# Fitting an antibody to a Paenibacillus WGR domain-containing protein

Let's begin with an aspartate. It sat on a helix of our target, a WGR domain-containing protein from Paenibacillus, between a proline and a second aspartate. Nearby, alanines and a leucine offered a nonpolar surface, so the site combined negative charge with hydrophobic patches.

Here is the target: MMTIRHSIACDGSDVLVRETGLRSFEVSIQARINPLGKGNVLETFAGLEEAVAAAEHFCKLHAAAKEQGYHLEEGYFVKVDKPKHHVGRLLQERKSPDDLAALLLAQI

And here is the starting binder, an antibody Fv: VH: QVQLQQPGAELVKPGASVKLSCKASGYSLSTLIIHWVKQRPGRGLEWIGRIFPVIAWVAYNEKFKSKATLQVDKPSSTAYMQLSSLTSEDSAVYYCARHDLRRLNPFDYWGQGTTLTVSS VL: QAVVTQESALTTSPGETVTLTCRSSTGAVTEDHYANWVQEKPDHLFTGLIGGTSIRVPGVPARFSGSLIGDKAALTITGGQTEDEAIYFCALRFNDQYVFGGGTKLTVL

Predicted starting complex, target first:
Amino acid sequence: MMTIRHSIACDGSDVLVRETGLRSFEVSIQARINPLGKGNVLETFAGLEEAVAAAEHFCKLHAAAKEQGYHLEEGYFVKVDKPKHHVGRLLQERKSPDDLAALLLAQI
Amino acid sequence: QVQLQQPGAELVKPGASVKLSCKASGYSLSTLIIHWVKQRPGRGLEWIGRIFPVIAWVAYNEKFKSKATLQVDKPSSTAYMQLSSLTSEDSAVYYCARHDLRRLNPFDYWGQGTTLTVSS
Amino acid sequence: QAVVTQESALTTSPGETVTLTCRSSTGAVTEDHYANWVQEKPDHLFTGLIGGTSIRVPGVPARFSGSLIGDKAALTITGGQTEDEAIYFCALRFNDQYVFGGGTKLTVL
């Protein structure tokens, strides 16, 4: 069962907030050119407002990571020969985009 | 050579708005943060906010959220701070300062400051 | 909002070691507060000295060092010089906010 409660356009993809059950709100991303595709679940939240804020925040984090050469793969920001970074954790921590950029620049 | 260029002075009337500039040179935008800081005589330094120019993301001091708006023009590498509804309490020197994200020093280089005078 | 407190003034002599401190109203200063130090000389000349508690900005003389001492951040000037006479500000980070201390006027006699 899926009810879309919020949608944000992010650089060729859509970030969706789906109500998946009682007090269960899933934030996911899917490419606009493949809207029926699998998509990537980023994190689940108990409140709608919290999930919407996280979806908006994700767009900022994604832009910052992309500027550092990372891409999204299965709920992680990844780059060849670099440690992976779990997006759900970054959203729960409310990591700022500039702090994420600093973290990514410090990776060997 | 790394530089932050600010105009030396601005004179404005109460109730008006002003847009202060900070032109950055010698920087990679992907690693640059620009902070804005207010200094009044005898009042020390107040942090206003910061902008991450490459994605135009901004964080504000709560005190300044309704007073200041931070913006960037990426082609010219120029950061701007707009101050609205000016009063005499806004008369101050306003600095921009560099934060290089590759380093742990959030205020390593400073512009020379713009002296803003709000006067009838 | 957090309040960051510094000594208002300190006096030292050439060759002496002096330590300036930076205290937070919220509790102990930790590495997550990104303690940093800035020097103001006459005519509004601001220069960054230390960030990340202890990391010198490139070009800053080695006599400047940063640390955590007890619950405070500290700037230590080992073998102070007459040109070190200045106002020293610390700033601490709290989440997305930076808060400056009131500044310490260092006099070198």

That aspartate was Asp98. Binder residues will carry VH or VL, and residues with neither label belong to the target. Numbering runs sequentially along each chain, without an antibody scheme. A script chose the substitutions, making each candidate from the best design so far, the parent sequence. Every structure and every change in binding was predicted, and none was measured.

## 1. VL Arg93Asn

In CDR-L3, VL Arg93 formed a salt bridge with Asp99, and this candidate made it asparagine. The predicted interaction between the target and the VL Arg93Asn variant suffered badly. No reliable bound structure emerged. A short, neutral amide probably could not replace the charge pairing, and the arginine stayed.

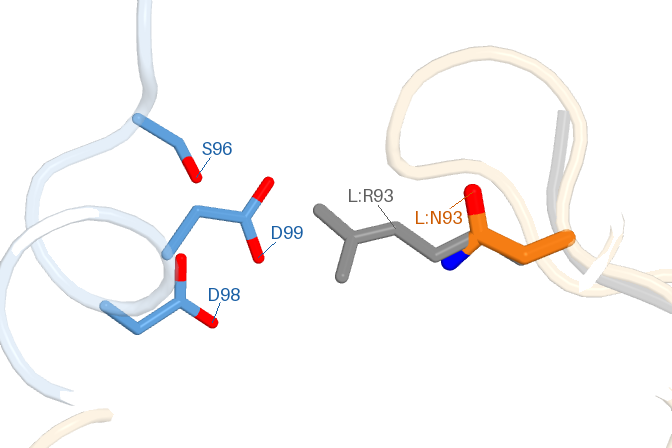
VL Arg93Asn is overlaid on the parent pose, with the old side chain gray, the new one orange, and target Ser96, Asp98 and Asp99 blue. The close-ups each come from a single predicted structure, whose polar contacts are dashed; some don't hold up in repeat predictions, and the text doesn't count them.

## 2. VH Ser30Arg + Arg50Thr + Leu101Thr

Here VH Ser30 made a backbone hydrogen bond to Gln68, VH Arg50 formed a salt bridge with Asp98, and VH Leu101 lay against Asp98 and Ala102. Once VH Ser30Arg + Arg50Thr + Leu101Thr was introduced, the modelled interaction weakened sharply. The binder could not be placed with confidence. Losing the salt bridge was a plausible cause, but that substitution was never tested alone.

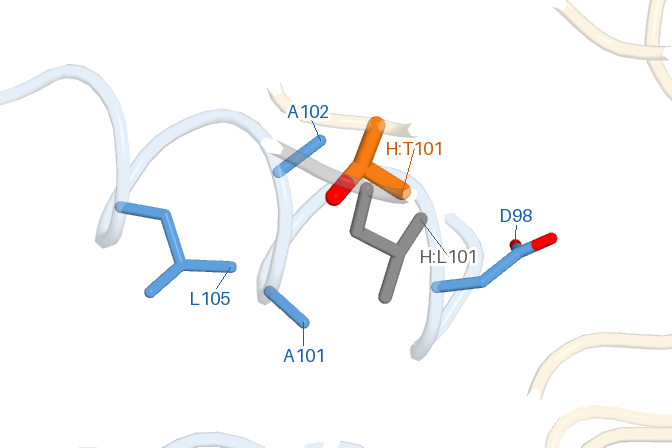
VH Leu101Thr is overlaid on the parent pose beside target Asp98, Ala101, Ala102 and Leu105.

## 3. VH Leu101Glu

Now take that CDR-H3 leucine by itself, resting on Asp98 and Ala102, and make it glutamate. With VH Leu101Glu, the binder was predicted to grip the target far worse. Its position was uncertain, but the likely trouble was a negative charge beside Asp98, where a nonpolar side chain had been.

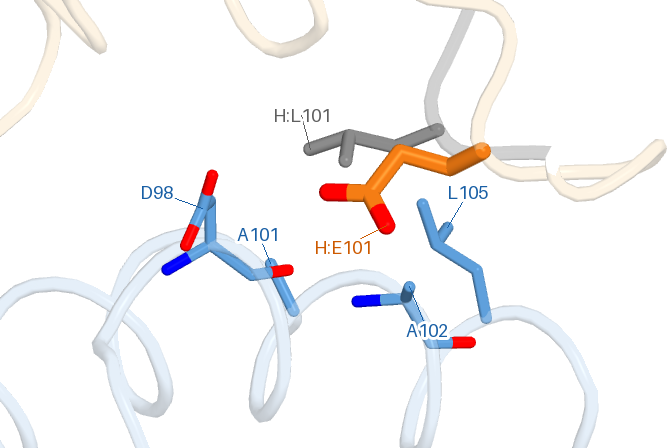
VH Leu101Glu appears on the parent pose with target Asp98, Ala101, Ala102 and Leu105.

## 4. VH Arg102Val

One position along, VH Arg102 leaned against Leu105. VH Arg102Val was expected to lower affinity for the target greatly. There was no dependable complex to inspect. Arginine has a long hydrocarbon stem beneath its charge, and valine may have lacked the reach, the charge or both.

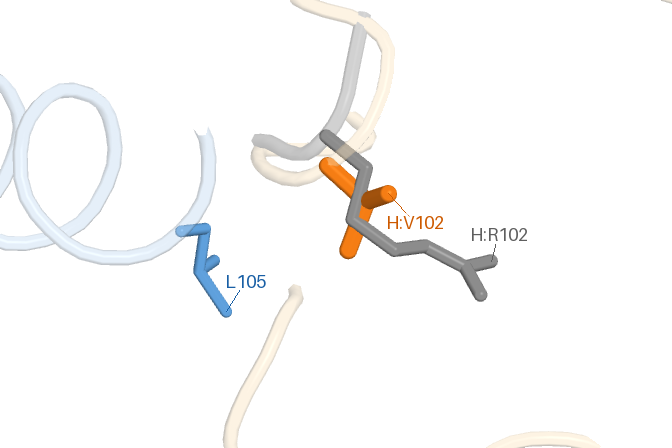
VH Arg102Val is shown with target Leu105.

## 5. VH Ser30Arg + Ile33Leu + Leu101Ile

In CDR-H1, VH Ser30 bonded to Gln68 and VH Ile33 touched Asp98, while in CDR-H3, VH Leu101 met Asp98 and Ala102. The computed interaction between the target and the VH Ser30Arg + Ile33Leu + Leu101Ile variant was essentially unaffected.

VH Arg30 now hydrogen-bonded to the backbone of Glu67, VH Leu33 still touched Asp98, and VH Ile101 lay against Ala101, Ala102 and Leu105. Meanwhile VH Thr31 lost its contact with Leu105. Gains and losses may have cancelled, and the starting design remained the parent sequence.

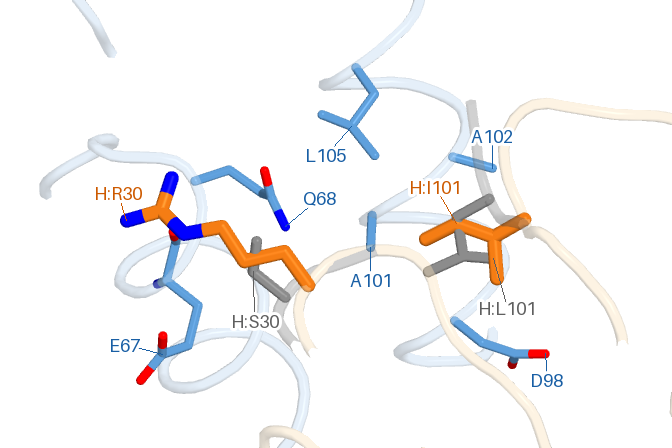
VH Ser30Arg + Leu101Ile is shown with target Glu67, Gln68, Asp98, Ala101, Ala102 and Leu105.

## 6. VH Ile33Lys + Ile55Leu

This candidate replaced VH Ile33, against Asp98, and VH Ile55, which in CDR-H2 covered Ala63, Ala64 and Pro97. Once VH Ile33Lys + Ile55Leu was introduced, the predicted interaction weakened severely, leaving no trustworthy pose. Lysine near an aspartate sounds attractive, but VH Arg50 already paired with Asp98. The lysine may have crowded that arrangement, or leucine's different branching may have fitted poorly.

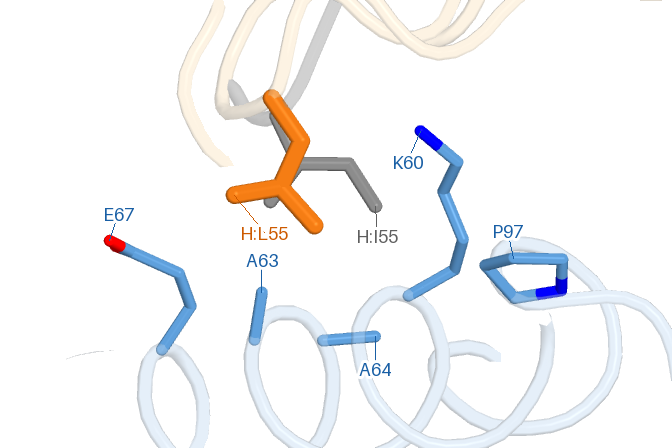
VH Ile55Leu is overlaid on the parent pose among target Lys60, Ala63, Ala64, Glu67 and Pro97.

## 7. VH Ile33Tyr + Ile55Leu

The same isoleucines, one on Asp98 and the other on the alanine and proline patch, now became tyrosine and leucine. With VH Ile33Tyr + Ile55Leu, the modelled grip was far worse. Again the binding geometry was unresolved. Tyrosine might have been too bulky, but this candidate shared VH Ile55Leu with the previous one, so the leucine could have explained both results.

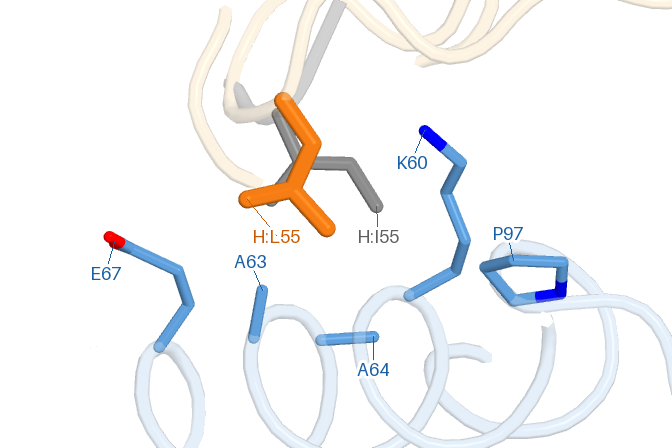
VH Ile55Leu is drawn on the parent pose near target Lys60, Ala63, Ala64, Glu67 and Pro97.

## 8. VH Thr31Val + Phe52Tyr

VH Thr31 in CDR-H1 touched Leu105, and VH Phe52 in CDR-H2 lay across Pro97, Asp98 and Ala101. VH Thr31Val + Phe52Tyr was expected to raise affinity for the target.

VH Val31 kept the Leu105 contact, with a methyl group in place of a hydroxyl. VH Tyr52 stayed on Asp98 and Ala101, left Pro97, and gained a hydrogen bond to Gln68. Either the better hydrophobic match or the new bond could have helped. Both substitutions entered the parent sequence.

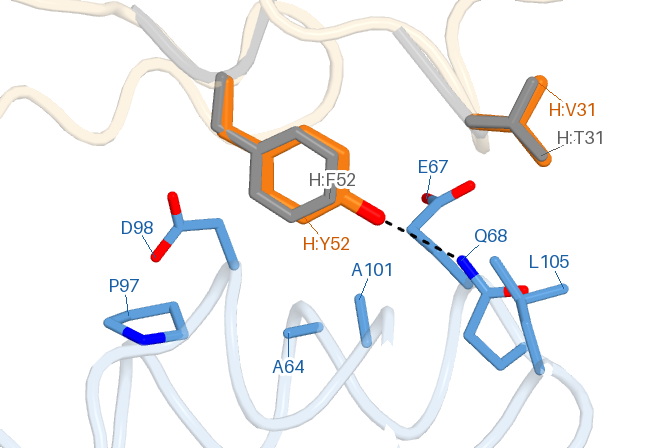
VH Thr31Val + Phe52Tyr is shown with target Gln68, Pro97, Asp98, Ala101 and Leu105.

## 9. VH Ile55His + Trp57Ala + Leu101Phe

Look next at VH Trp57 in CDR-H2, whose rings spanned Lys60, Ser96, Pro97 and Asp98. It changed along with VH Ile55, on the alanine and proline patch, and VH Leu101, on Asp98 and Ala102. The predicted interaction with the VH Ile55His + Trp57Ala + Leu101Phe variant suffered heavily. No convincing complex appeared. Removing the broad indole surface probably hurt, although either larger replacement might also have fitted badly.

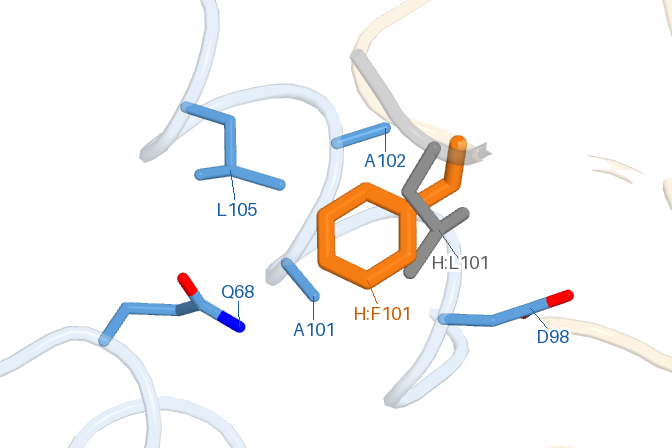
VH Leu101Phe is overlaid on the parent pose with target Gln68, Asp98, Ala101, Ala102 and Leu105.

## 10. VH Ser30Gly + Arg102Leu

VH Ser30 still had its backbone bond to Gln68, and VH Arg102 its contact with Leu105. Once VH Ser30Gly + Arg102Leu was introduced, the computed interaction weakened greatly. The new contacts could not be established. Glycine may have loosened CDR-H1, but recall that replacing this arginine alone had already been costly.

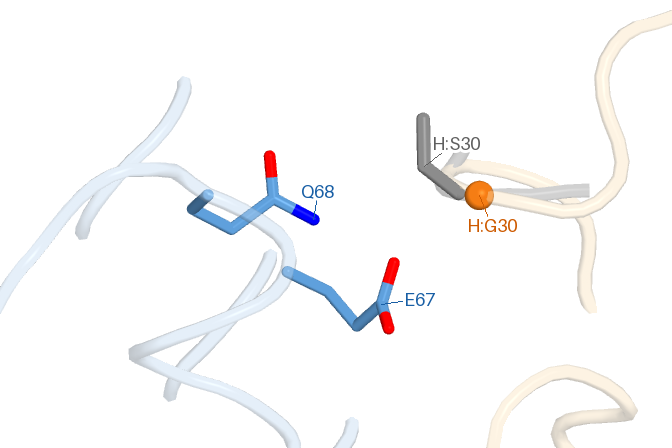
VH Ser30Gly appears on the parent pose beside target Glu67 and Gln68.

## 11. VH Ser30Phe + Ile55Leu + Trp57Asn

This candidate changed VH Ser30, at Gln68, together with VH Ile55 and VH Trp57, which both reached Pro97. With VH Ser30Phe + Ile55Leu + Trp57Asn, the binder was predicted to hold the target much less well. It had no well-defined pose. Asparagine was unlikely to cover the surface that tryptophan had, though the other substitutions could also have contributed.

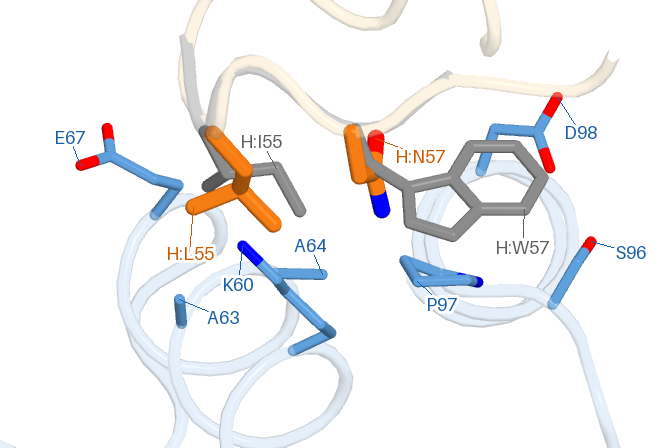
VH Ile55Leu + Trp57Asn is overlaid on the parent pose with target Lys60, Ala63, Ala64, Ser96, Pro97 and Asp98.

## 12. VH Arg102Leu

Here only VH Arg102 changed, offering a leucine to its partner, Leu105. VH Arg102Leu was expected to lower affinity substantially.

This time we had a structure to read. VH Leu102 still touched Leu105, and VH Leu101 now reached it too, so the contacts did not explain the loss. Perhaps arginine's charge helped at a distance on this acidic site, which would also fit the valine result.

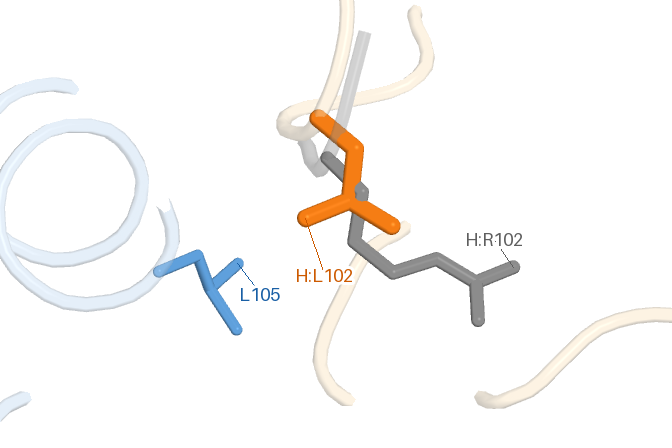
VH Arg102Leu is shown beside target Leu105.

## 13. VH Tyr52Phe + Val54Thr

Back in CDR-H2, VH Tyr52 bonded to Gln68 and covered Asp98 and Ala101, while VH Val54 rested against Glu67. The modelled interaction between the target and the VH Tyr52Phe + Val54Thr variant suffered greatly, and its geometry became uncertain. The tyrosine hydroxyl was gone, but the starting design had managed without it. That cast suspicion on the more polar VH Thr54, without isolating its effect.

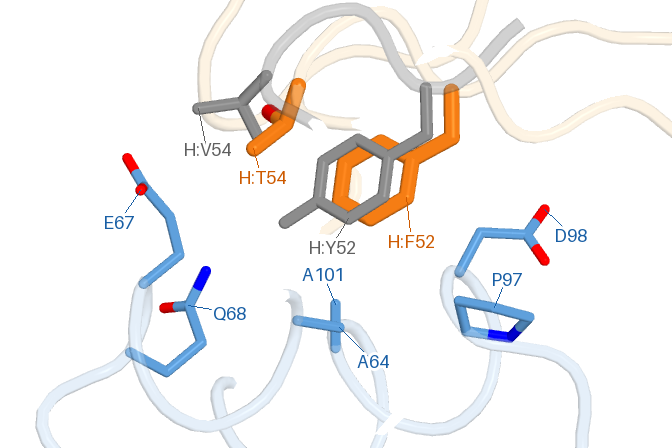
VH Tyr52Phe + Val54Thr is shown with target Ala64, Glu67, Gln68, Pro97, Asp98 and Ala101.

## 14. VH Ile33Thr

VH Ile33 presented a plain hydrocarbon side chain to Asp98. Once VH Ile33Thr was introduced, the predicted interaction strengthened.

VH Thr33 hydrogen-bonded to Asp98. Threonine probably suited the position because it kept isoleucine's beta branching while giving the aspartate a polar partner. Elsewhere, VH Tyr52 regained Pro97, and VL Asp96 came close to the similarly charged Asp99. The substitution joined the parent sequence.

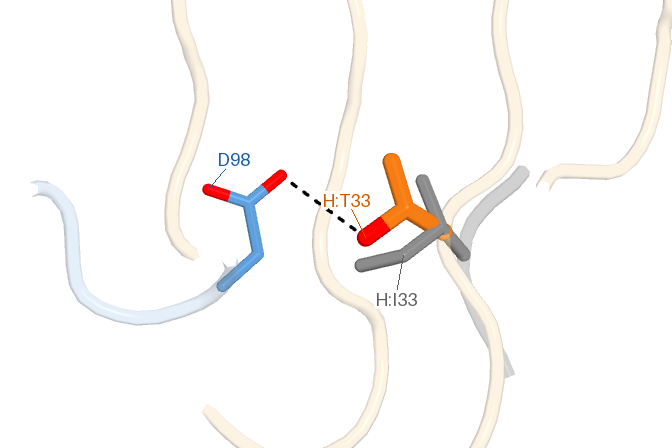
VH Ile33Thr is shown with target Asp98.

## 15. VH Ile55Val + VL Ile55Asn + VL Asp96Gln

Mind the chains here. VH Ile55 covered Ala63, Ala64 and Pro97, whereas VL Ile55, in CDR-L2, had no consistent contact with the target. VL Asp96, in CDR-L3, sat near Asp99. With VH Ile55Val + VL Ile55Asn + VL Asp96Gln, the binder was predicted to grip the target better.

VH Val55 made a backbone hydrogen bond to Lys60 and nestled against Lys60, Ala63 and Pro97. VL Gln96 only grazed Arg94, Ser96 and Asp99, and VL Asn55 still had no steady partner. VH Ser30 picked up Glu67, while VH Tyr52 lost its Gln68 bond and VH Trp57 lost Lys60. Relief of charge repulsion and the fit of the smaller valine were both plausible explanations. All three substitutions were carried forward.

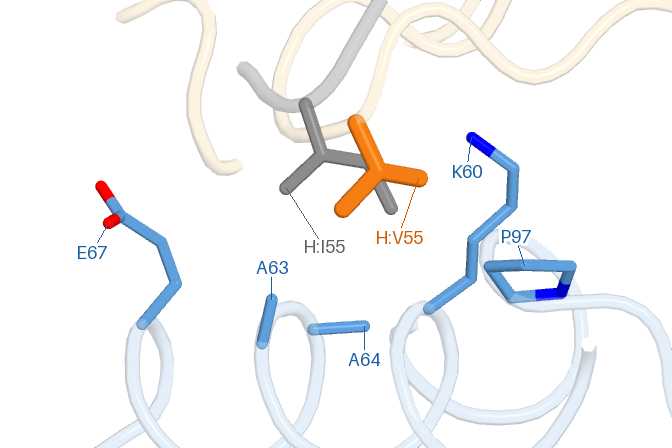
VH Ile55Val is shown among target Lys60, Ala63, Ala64, Glu67 and Pro97.

## 16. VH Ser30Asp + Leu101Met + Arg102Leu

VH Ser30 now met Glu67 and Gln68, VH Leu101 lay on Asp98 and Ala102, and VH Arg102 touched Leu105. VH Ser30Asp + Leu101Met + Arg102Leu was expected to reduce affinity steeply. No reliable pose resulted. The arginine substitution had been damaging alone, and an aspartate near Glu67 may have added repulsion. The parent sequence stood.

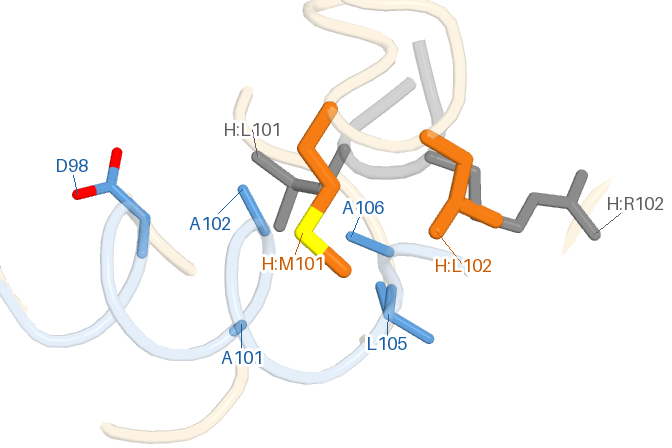
VH Leu101Met + Arg102Leu is overlaid on the parent pose with target Asp98, Ala101, Ala102, Leu105 and Ala106.

## What the target asked of a binder

The best design was candidate 15, predicted to bind far better than the start, with a confidently modelled interface. It carried VH Thr31Val + Ile33Thr + Phe52Tyr + Ile55Val and VL Ile55Asn + Asp96Gln.

Here is its sequence: VH: QVQLQQPGAELVKPGASVKLSCKASGYSLSVLTIHWVKQRPGRGLEWIGRIYPVVAWVAYNEKFKSKATLQVDKPSSTAYMQLSSLTSEDSAVYYCARHDLRRLNPFDYWGQGTTLTVSS VL: QAVVTQESALTTSPGETVTLTCRSSTGAVTEDHYANWVQEKPDHLFTGLIGGTSNRVPGVPARFSGSLIGDKAALTITGGQTEDEAIYFCALRFNQQYVFGGGTKLTVL

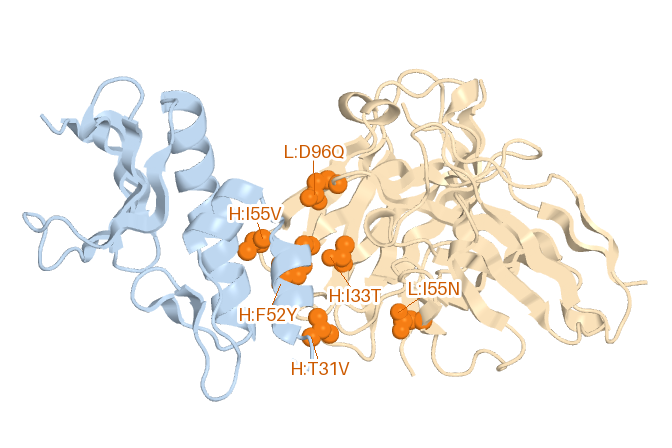
The whole final complex shows the target in pale blue and the binder in pale orange, with side chains that differ from the start as orange spheres.

So we return to Asp98. The predictions favored meeting it with a positive charge, VH Arg50, and a small hydrogen-bond donor, VH Thr33, while VL Arg93 paired with Asp99 next door. Around that centre they favored aromatic rings at VH 52 and 57, over Pro97 and Asp98, and compact nonpolar side chains at VH 31, 54, 55 and 101. At VH 102, against Leu105, they preferred arginine to either valine or leucine.

Single substitutions supported the conclusions at VH 33, 101 and 102 and VL 93. The rest depended on combined changes and modelled contacts, including the preference for a neutral residue at VL 96 and the cautions against bulk at VH 33, leucine at VH 55 and a small side chain at VH 57. Above all, the predictions favored keeping the interface arginines and keeping acidic side chains away from the target's aspartates.